The target is a DUF2007 domain-containing protein from an unclassified Ammoniphilus, possibly just one domain of it.

Target (residues written without a prefix): MLQRLWQKWDWDSSRLWCIIYIDSNTFRRDRVGEILRDAGVLVKSSEEHLFVTQEQYDQALVVLKHHGY

Starting antibody Fv (heavy chain H: and light chain L:, each numbered sequentially): VH: QVQLVQSGAEVKKPGESLKISCKGSGYTFDFKNVGWVRQKPGKGLEWVGIIFSITNVKRYSPSFQGLVTFSADKSSSTAYLQWSSLQASDTAIYYCARLDLRFPPKGLDVWGQGTTVTVSS VL: QSVLTQPPSASGTPGQRVTISCSGGSSKFGSYSVNWYQQLPATAPKLLIYNNNQRPSGVSDRFSGSKSGTSASLAISGLQSVDEADYFCAALDIEEIYTLFGGGTKLTVL

Backbone model:
């Protein structure tokens, strides 16, 4: 990816969140969220986006790749 | 059929190390995560934290950060809770449990029988 | 560490309906998934209710759960002497992968 859409976004002051997945379909977005959470990745959702922490971003990519994303 | 079987009771002195185990078994058991819960004598349940064996992600309750260490051996379906230096205040029953996060989440749905840890001088 | 508030004790007579309350001290309580556990003496907790009002397979329909605003409730209908136990509520925050427990309620069957 040329550049991750990194925004300094902090729902709590201790974490920085990156977009990991974009989909307007709620069912597909929820499924991706379940996959990540079942692997121990913190996930937040806003609008059409799923966010993971900067710390777990590379782990999240590996998890999604194993599930065909 | 899914079962979590914990190691036996321990009697220790302050300053000693300890590692207790939680082994999963069952036809449908998928050893992915193990949560730990403490219950001090005559008290309620306290969340200690969780380990996800697939990613080796460990999440500790703030009250336990730096006091215990989680580990897991996926090949033997065994999770561990470890202290480097026990204190008398660690005296409690320690439960392991599976945390189900799939929607709708069942939370802590399968529990081990508990391991009693007694720390006394 | 935040603790959910439960009455320390409850009682009822055989055949009656008893309720046990659980209230959160956080505005996030509405977003939590609430579970209920039964703990018989000297045994591990057993899941009775998950996701506010769902019963796992093998749990009697005498047990029911509900959640409203900042509180949740466990109801036990047709009370039996074997229901005498400690009951704990628990709230699950799936975003933080974190569980809060209530202090527990000792149920006595009179």

All structures and binding outcomes here come from computation, and none has been measured.

## Design 1

What does L:E96→D/L:I97→V, shortening two CDR-L3 side chains, do to the starting antibody?

It ranks about the same, so the start remains the baseline. Neither antibody settles into a reliable pose, leaving no contacts to compare.

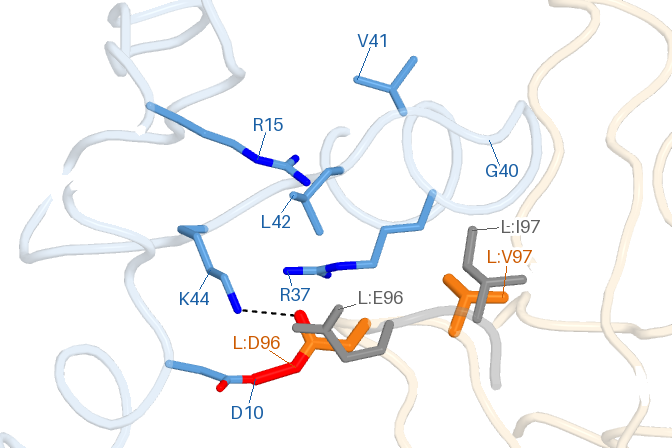
L:E96→D/L:I97→V with target R15, R37, L42 and K44; close-ups show old side chains gray, new ones orange and target residues blue. The close-ups each come from a single predicted structure, whose polar contacts are dashed; the description keeps to bonds found in a majority of the models.

## Design 2

How does H:V57→I in CDR-H2 fare?

Predicted affinity rises, and this becomes the baseline. A credible pose emerges, with H:I57 resting against G40 and Q59. Glycine leaves the neighboring backbone exposed, and isoleucine's extra carbon may help cover it.

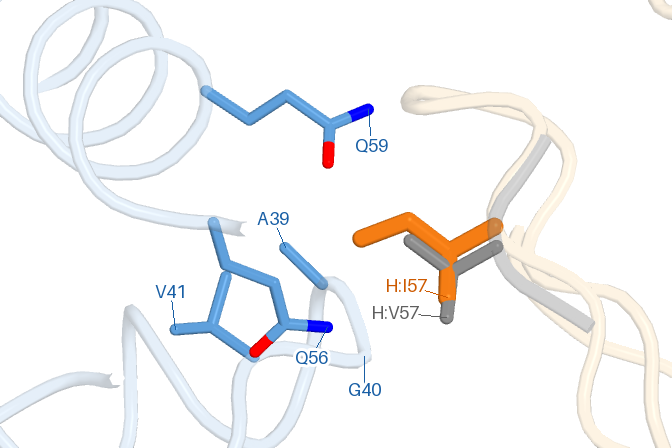
H:V57→I with target G40, V41 and Q59.

## Design 3

What follows from H:F52→L/H:R59→K/H:F103→Y, three conservative replacements in CDR-H2 and CDR-H3?

The design ranks far lower and has no dependable pose. In the baseline, H:F52 covers D38, A39 and G40, H:R59 lies against L42 near the like-charged R15, and the H:F103 backbone hydrogen-bonds to E34. Any of the three changes could be responsible.

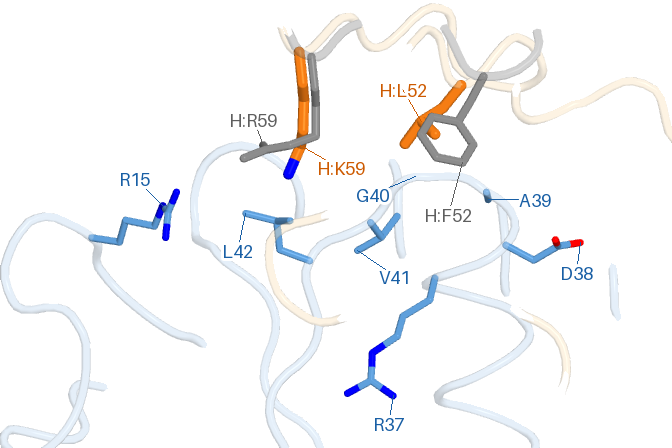
H:F52→L/H:R59→K overlaid on the baseline pose, with target R15, D38, A39, G40 and L42.

## Design 4

Does H:I54→Q/L:I94→V, in CDR-H2 and CDR-L3, alter predicted affinity?

It rises sharply, and both replacements enter the baseline. H:I54 had no lasting contact, while H:Q54 brushes H66 of the target. L:I94 only grazed R37, whereas the smaller L:V94 sits against it. Glutamine may suit a partly exposed site and valine may allow a closer approach, but their contributions cannot be separated.

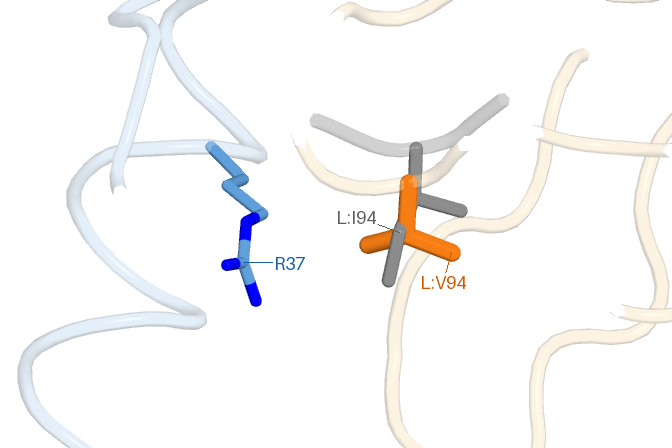
L:I94→V with target R37.

## Design 5

What is the effect of L:E96→D/L:Y98→F in CDR-L3?

The pair is expected to reduce affinity. L:E96 forms a salt bridge with R15, but the shorter aspartate pairs with K44 instead, and L:V94 loses its packing on R37. Neither ring at L:98 holds a steady contact. Glutamate's reach may matter, though the missing tyrosine hydroxyl could act indirectly.

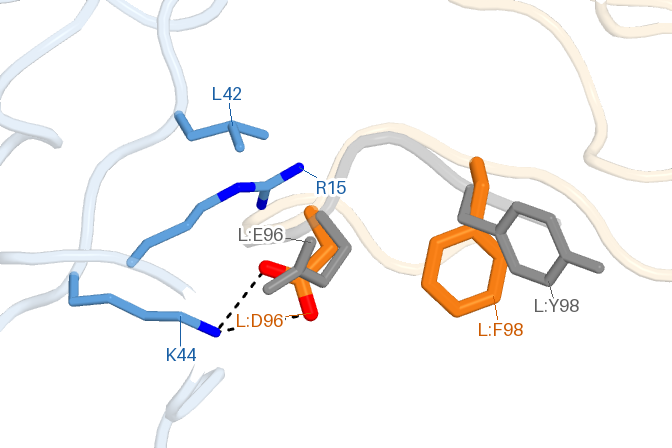
L:E96→D/L:Y98→F with target R15, L42 and K44.

## Design 6

Where does H:T55→V in CDR-H2 rank?

Far below the baseline, with no reliable pose. H:T55 lies against A39 and Q59 and hydrogen-bonds to the A39 backbone. Valine has nearly the same shape but a methyl in place of the hydroxyl, which suggests that this hydrogen bond anchors the loop.

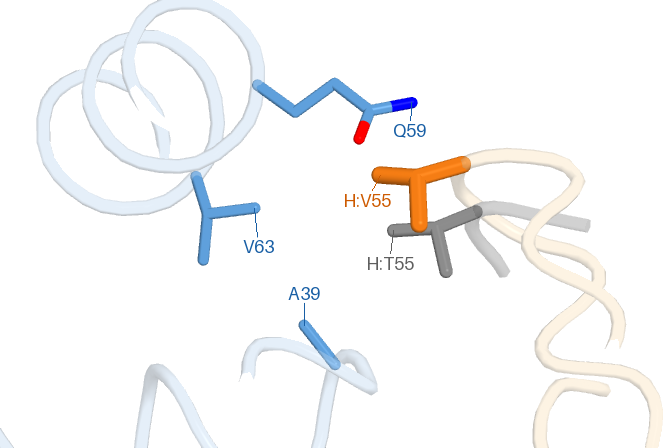
H:T55→V with target A39, Q59 and V63.

## Design 7

What happens with L:Y32→F/L:E96→D/L:Y98→F, spanning CDR-L1 and CDR-L3?

Predicted affinity falls steeply. The antibody shifts, L:D96 meets W11 where L:E96 had paired with R15, and L:V94 leaves R37. A new hydrogen bond from H:N33 to the D38 backbone does not compensate. Neither aromatic position contacts the target steadily, before or after, so the contacts do not explain what L:Y32→F adds.

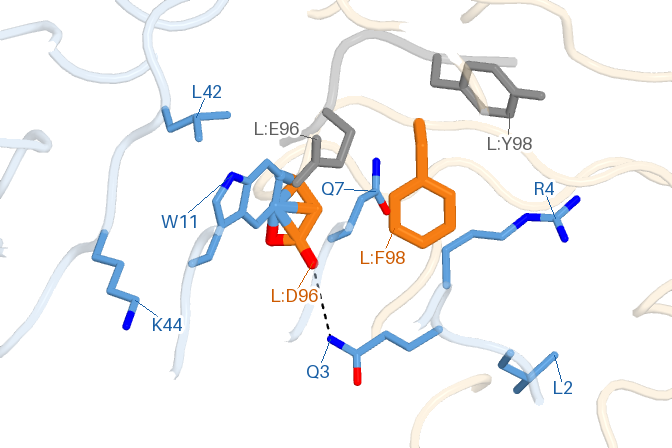
L:E96→D/L:Y98→F with target W11, L42 and K44.

## Design 8

How does H:T55→V/H:R59→F/H:L101→Q, in CDR-H2 and CDR-H3, compare with the baseline?

It ranks much lower, without a convincing pose. The replacements remove the hydroxyl that bonds to A39, the arginine beside L42 and the leucine against R37. H:T55→V already causes a large drop alone, so little can be learned about the other two.

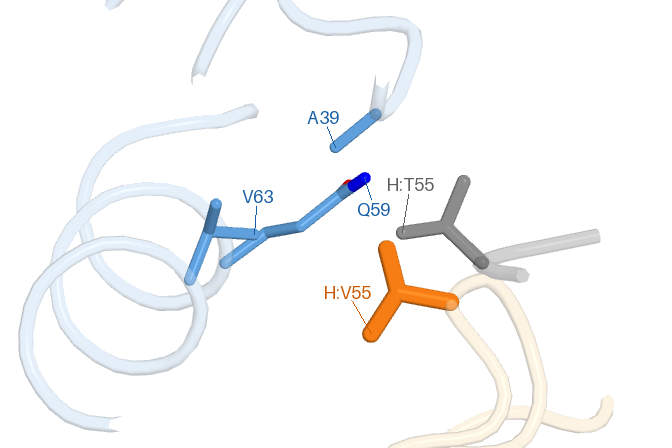
H:T55→V with target A39, Q59 and V63.

## Design 9

What comes of H:Q54→I/H:I57→V/L:Y32→F, which restores two starting residues and alters CDR-L1?

A large fall in predicted affinity, and the pose becomes uncertain. The baseline's H:I57 packs against G40 and Q59, its H:Q54 skims target H66, and L:Y32 has no stable contact. Design 2 makes the loss of H:I57 a likely contributor.

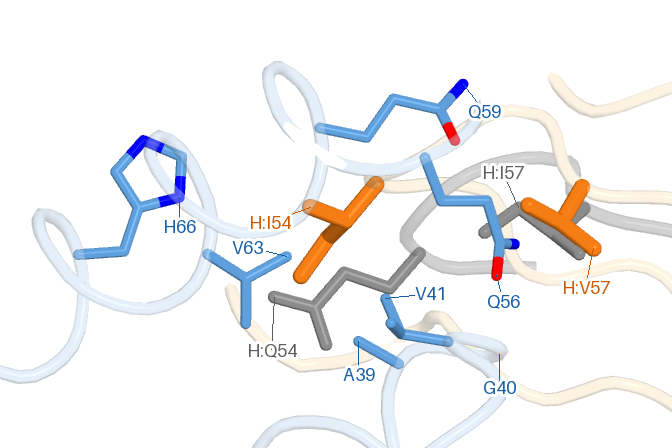
H:I57→V/H:Q54→I with target G40, Q59, V63 and H66.

## Design 10

How does the model respond to H:F52→K/H:T55→S/L:E96→I in CDR-H2 and CDR-L3?

It ranks the design far lower and finds no trustworthy pose. Lysine replaces the ring over D38–G40 with a flexible charge, and isoleucine cannot form the salt bridge to R15. Serine keeps the hydroxyl at H:55 but lacks a methyl that may aid packing. No single cause stands out.

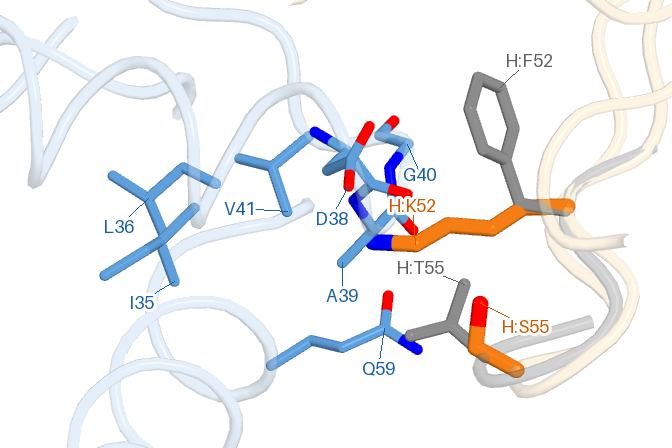
H:F52→K/H:T55→S overlaid on the baseline pose, with target D38, A39, G40 and Q59.

## Design 11

What does H:I57→S/H:R59→N/H:L101→Y do in CDR-H2 and CDR-H3?

It is expected to reduce affinity. In a shifted pose, H:Y101 keeps the R37 contact and adds hydrogen bonds to D38, while H:K32 gains a salt bridge with E34. However, the smaller H:S57 and H:N59 only graze the surface their predecessors covered, H:F52 leaves D38 and A39, and L:V94 leaves R37. The lost packing apparently outweighs the polar gains.

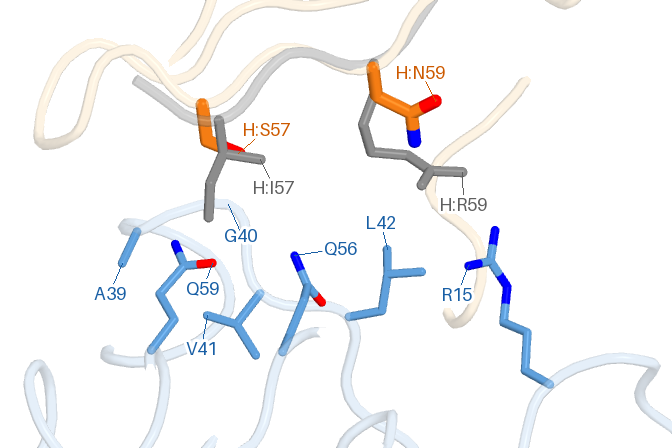
H:I57→S/H:R59→N with target G40, L42 and Q59.

## Design 12

How does H:F103→P in CDR-H3 turn out?

Predicted affinity falls. H:F103 hydrogen-bonds to E34 through its backbone, whereas proline merely rests against that residue. Proline lacks a backbone NH and restricts the loop's shape, either of which could cost the bond.

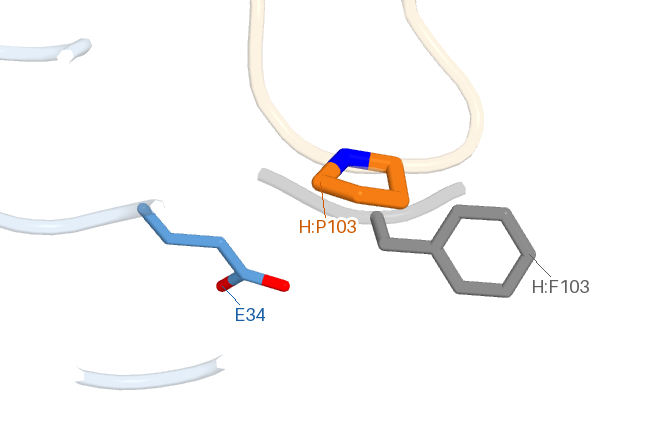
H:F103→P with target E34.

## Design 13

What results from H:F31→R/H:F52→S/H:R59→L in CDR-H1 and CDR-H2?

The design ranks higher and becomes the baseline. H:R31 reaches target H67, where phenylalanine had no steady partner. H:S52 trades broad ring packing for a closer focus on A39, including a hydrogen bond to its backbone. H:L59 lightly touches G40, L42 and Q56 and removes a positive charge near R15.

H:N33 also gains hydrogen bonds to the R37 and G40 backbone, and H:I57 reaches V41. Smaller side chains may let the loops seat better, though this design alone cannot apportion the credit.

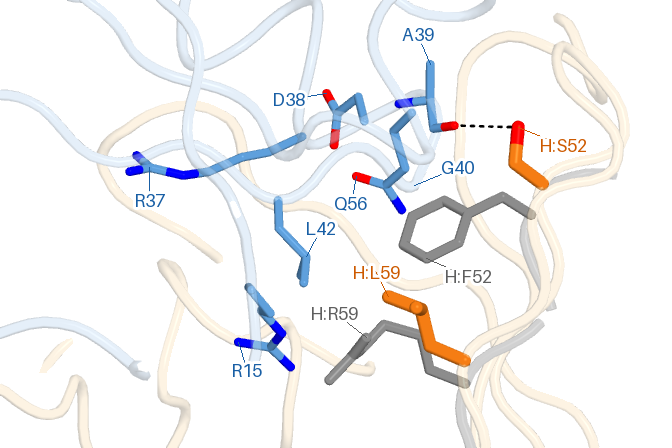
H:F52→S/H:R59→L with target R15, A39, G40, L42 and Q56.

## Design 14

What is the outcome of H:L59→R/L:Y98→F, in CDR-H2 and CDR-L3?

Predicted affinity falls a long way, and no clear pose remains. A long, charged side chain replaces the leucine beside G40, L42 and Q56. L:Y98 has no persistent contact, which makes arginine the likelier cause.

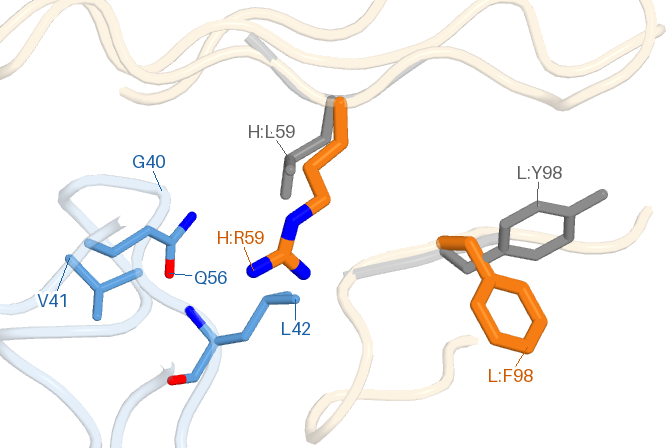
H:L59→R/L:Y98→F overlaid on the baseline pose, with target G40, L42 and Q56.

## Design 15

And H:L59→R alone?

It too ranks far lower and lacks a reliable pose, so this replacement is enough without L:Y98→F. Leucine's contacts are light, and its value may lie in avoiding crowding or repulsion from R15. Earlier baselines accommodated arginine, so the penalty seems to depend on the surrounding residues.

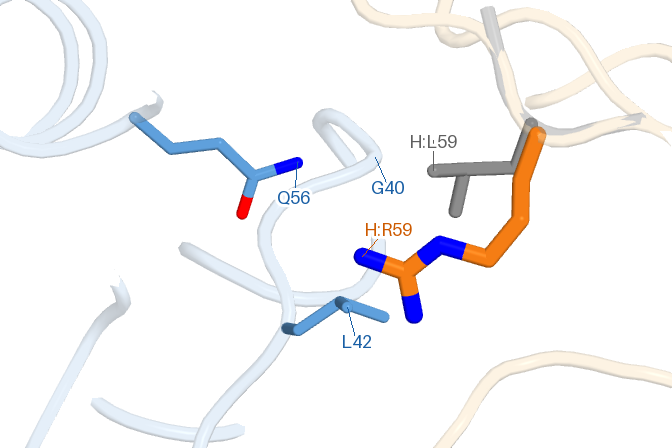
H:L59→R overlaid on the baseline pose, with target G40, L42 and Q56.

## Design 16

How does the single replacement H:S52→F in CDR-H2 fare?

It is expected to reduce affinity greatly. The ring covers D38–G40 again but cannot make serine's hydrogen bond to A39. The pose shifts, separating H:R31 from target H67 and breaking the salt bridge between H:K32 and D38. In this setting, the bulky ring probably pushes the neighboring loop out of place.

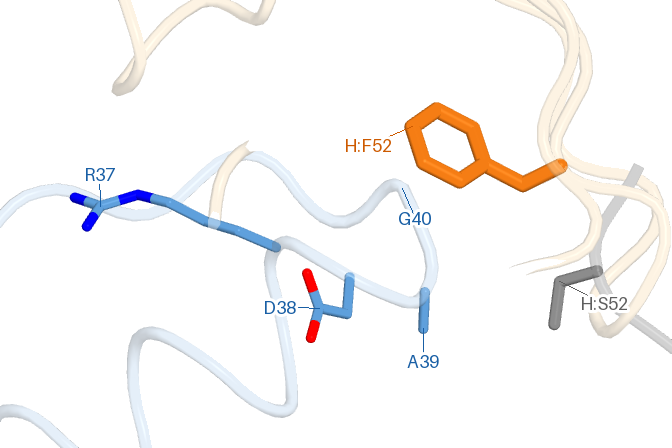
H:S52→F with target R37, D38, A39 and G40.

## What the predictions favor

Design 13 is the best overall, carrying H:F31→R/H:F52→S/H:I54→Q/H:V57→I/H:R59→L/L:I94→V. It ranks far higher than the start, with a moderately confident predicted interface.

Final sequence: VH: QVQLVQSGAEVKKPGESLKISCKGSGYTFDRKNVGWVRQKPGKGLEWVGIISSQTNIKLYSPSFQGLVTFSADKSSSTAYLQWSSLQASDTAIYYCARLDLRFPPKGLDVWGQGTTVTVSS VL: QSVLTQPPSASGTPGQRVTISCSGGSSKFGSYSVNWYQQLPATAPKLLIYNNNQRPSGVSDRFSGSKSGTSASLAISGLQSVDEADYFCAALDVEEIYTLFGGGTKLTVL

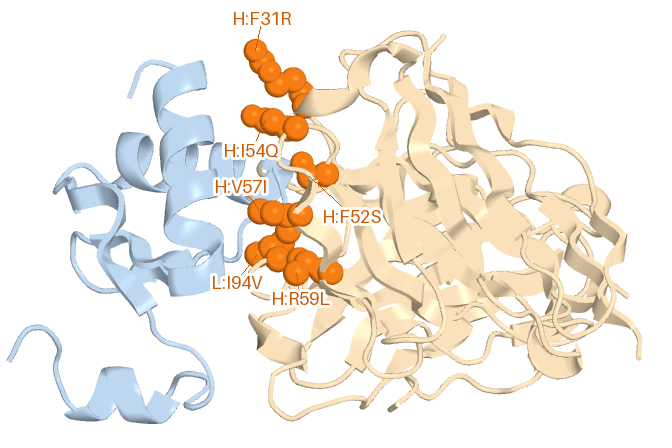
The final complex, with the target pale blue, the binder pale orange and side chains that differ from the start as orange spheres.

The interface centers on R37–G40, where a target helix ends in a loop. The predictions favor small polar side chains that hydrogen-bond to this backbone: H:S52 and H:T55 at A39, and H:N33 at R37 and G40. Around them, they favor aliphatic packing, with H:I57 against G40, V41, Q56 and Q59, an uncharged H:L59 nearby, and H:L101, L:V94 and L:I97 against R37. H:Q54 lies against A39 and V63, and H:R31 against target H67.

Complementary charges complete the modelled site. H:K32 pairs with D38, H:R102 with E34, L:E95 with K44, and L:E96 with both R15 and K44, although most of these were never varied.

In this final setting, single replacements argue against phenylalanine at H:52 and arginine at H:59. On earlier baselines, they argue against valine at H:55 or H:57 and proline at H:103. Shortening L:E96 or removing the hydroxyls of L:Y32 and L:Y98 also looks unfavorable, but that evidence comes only from combined replacements.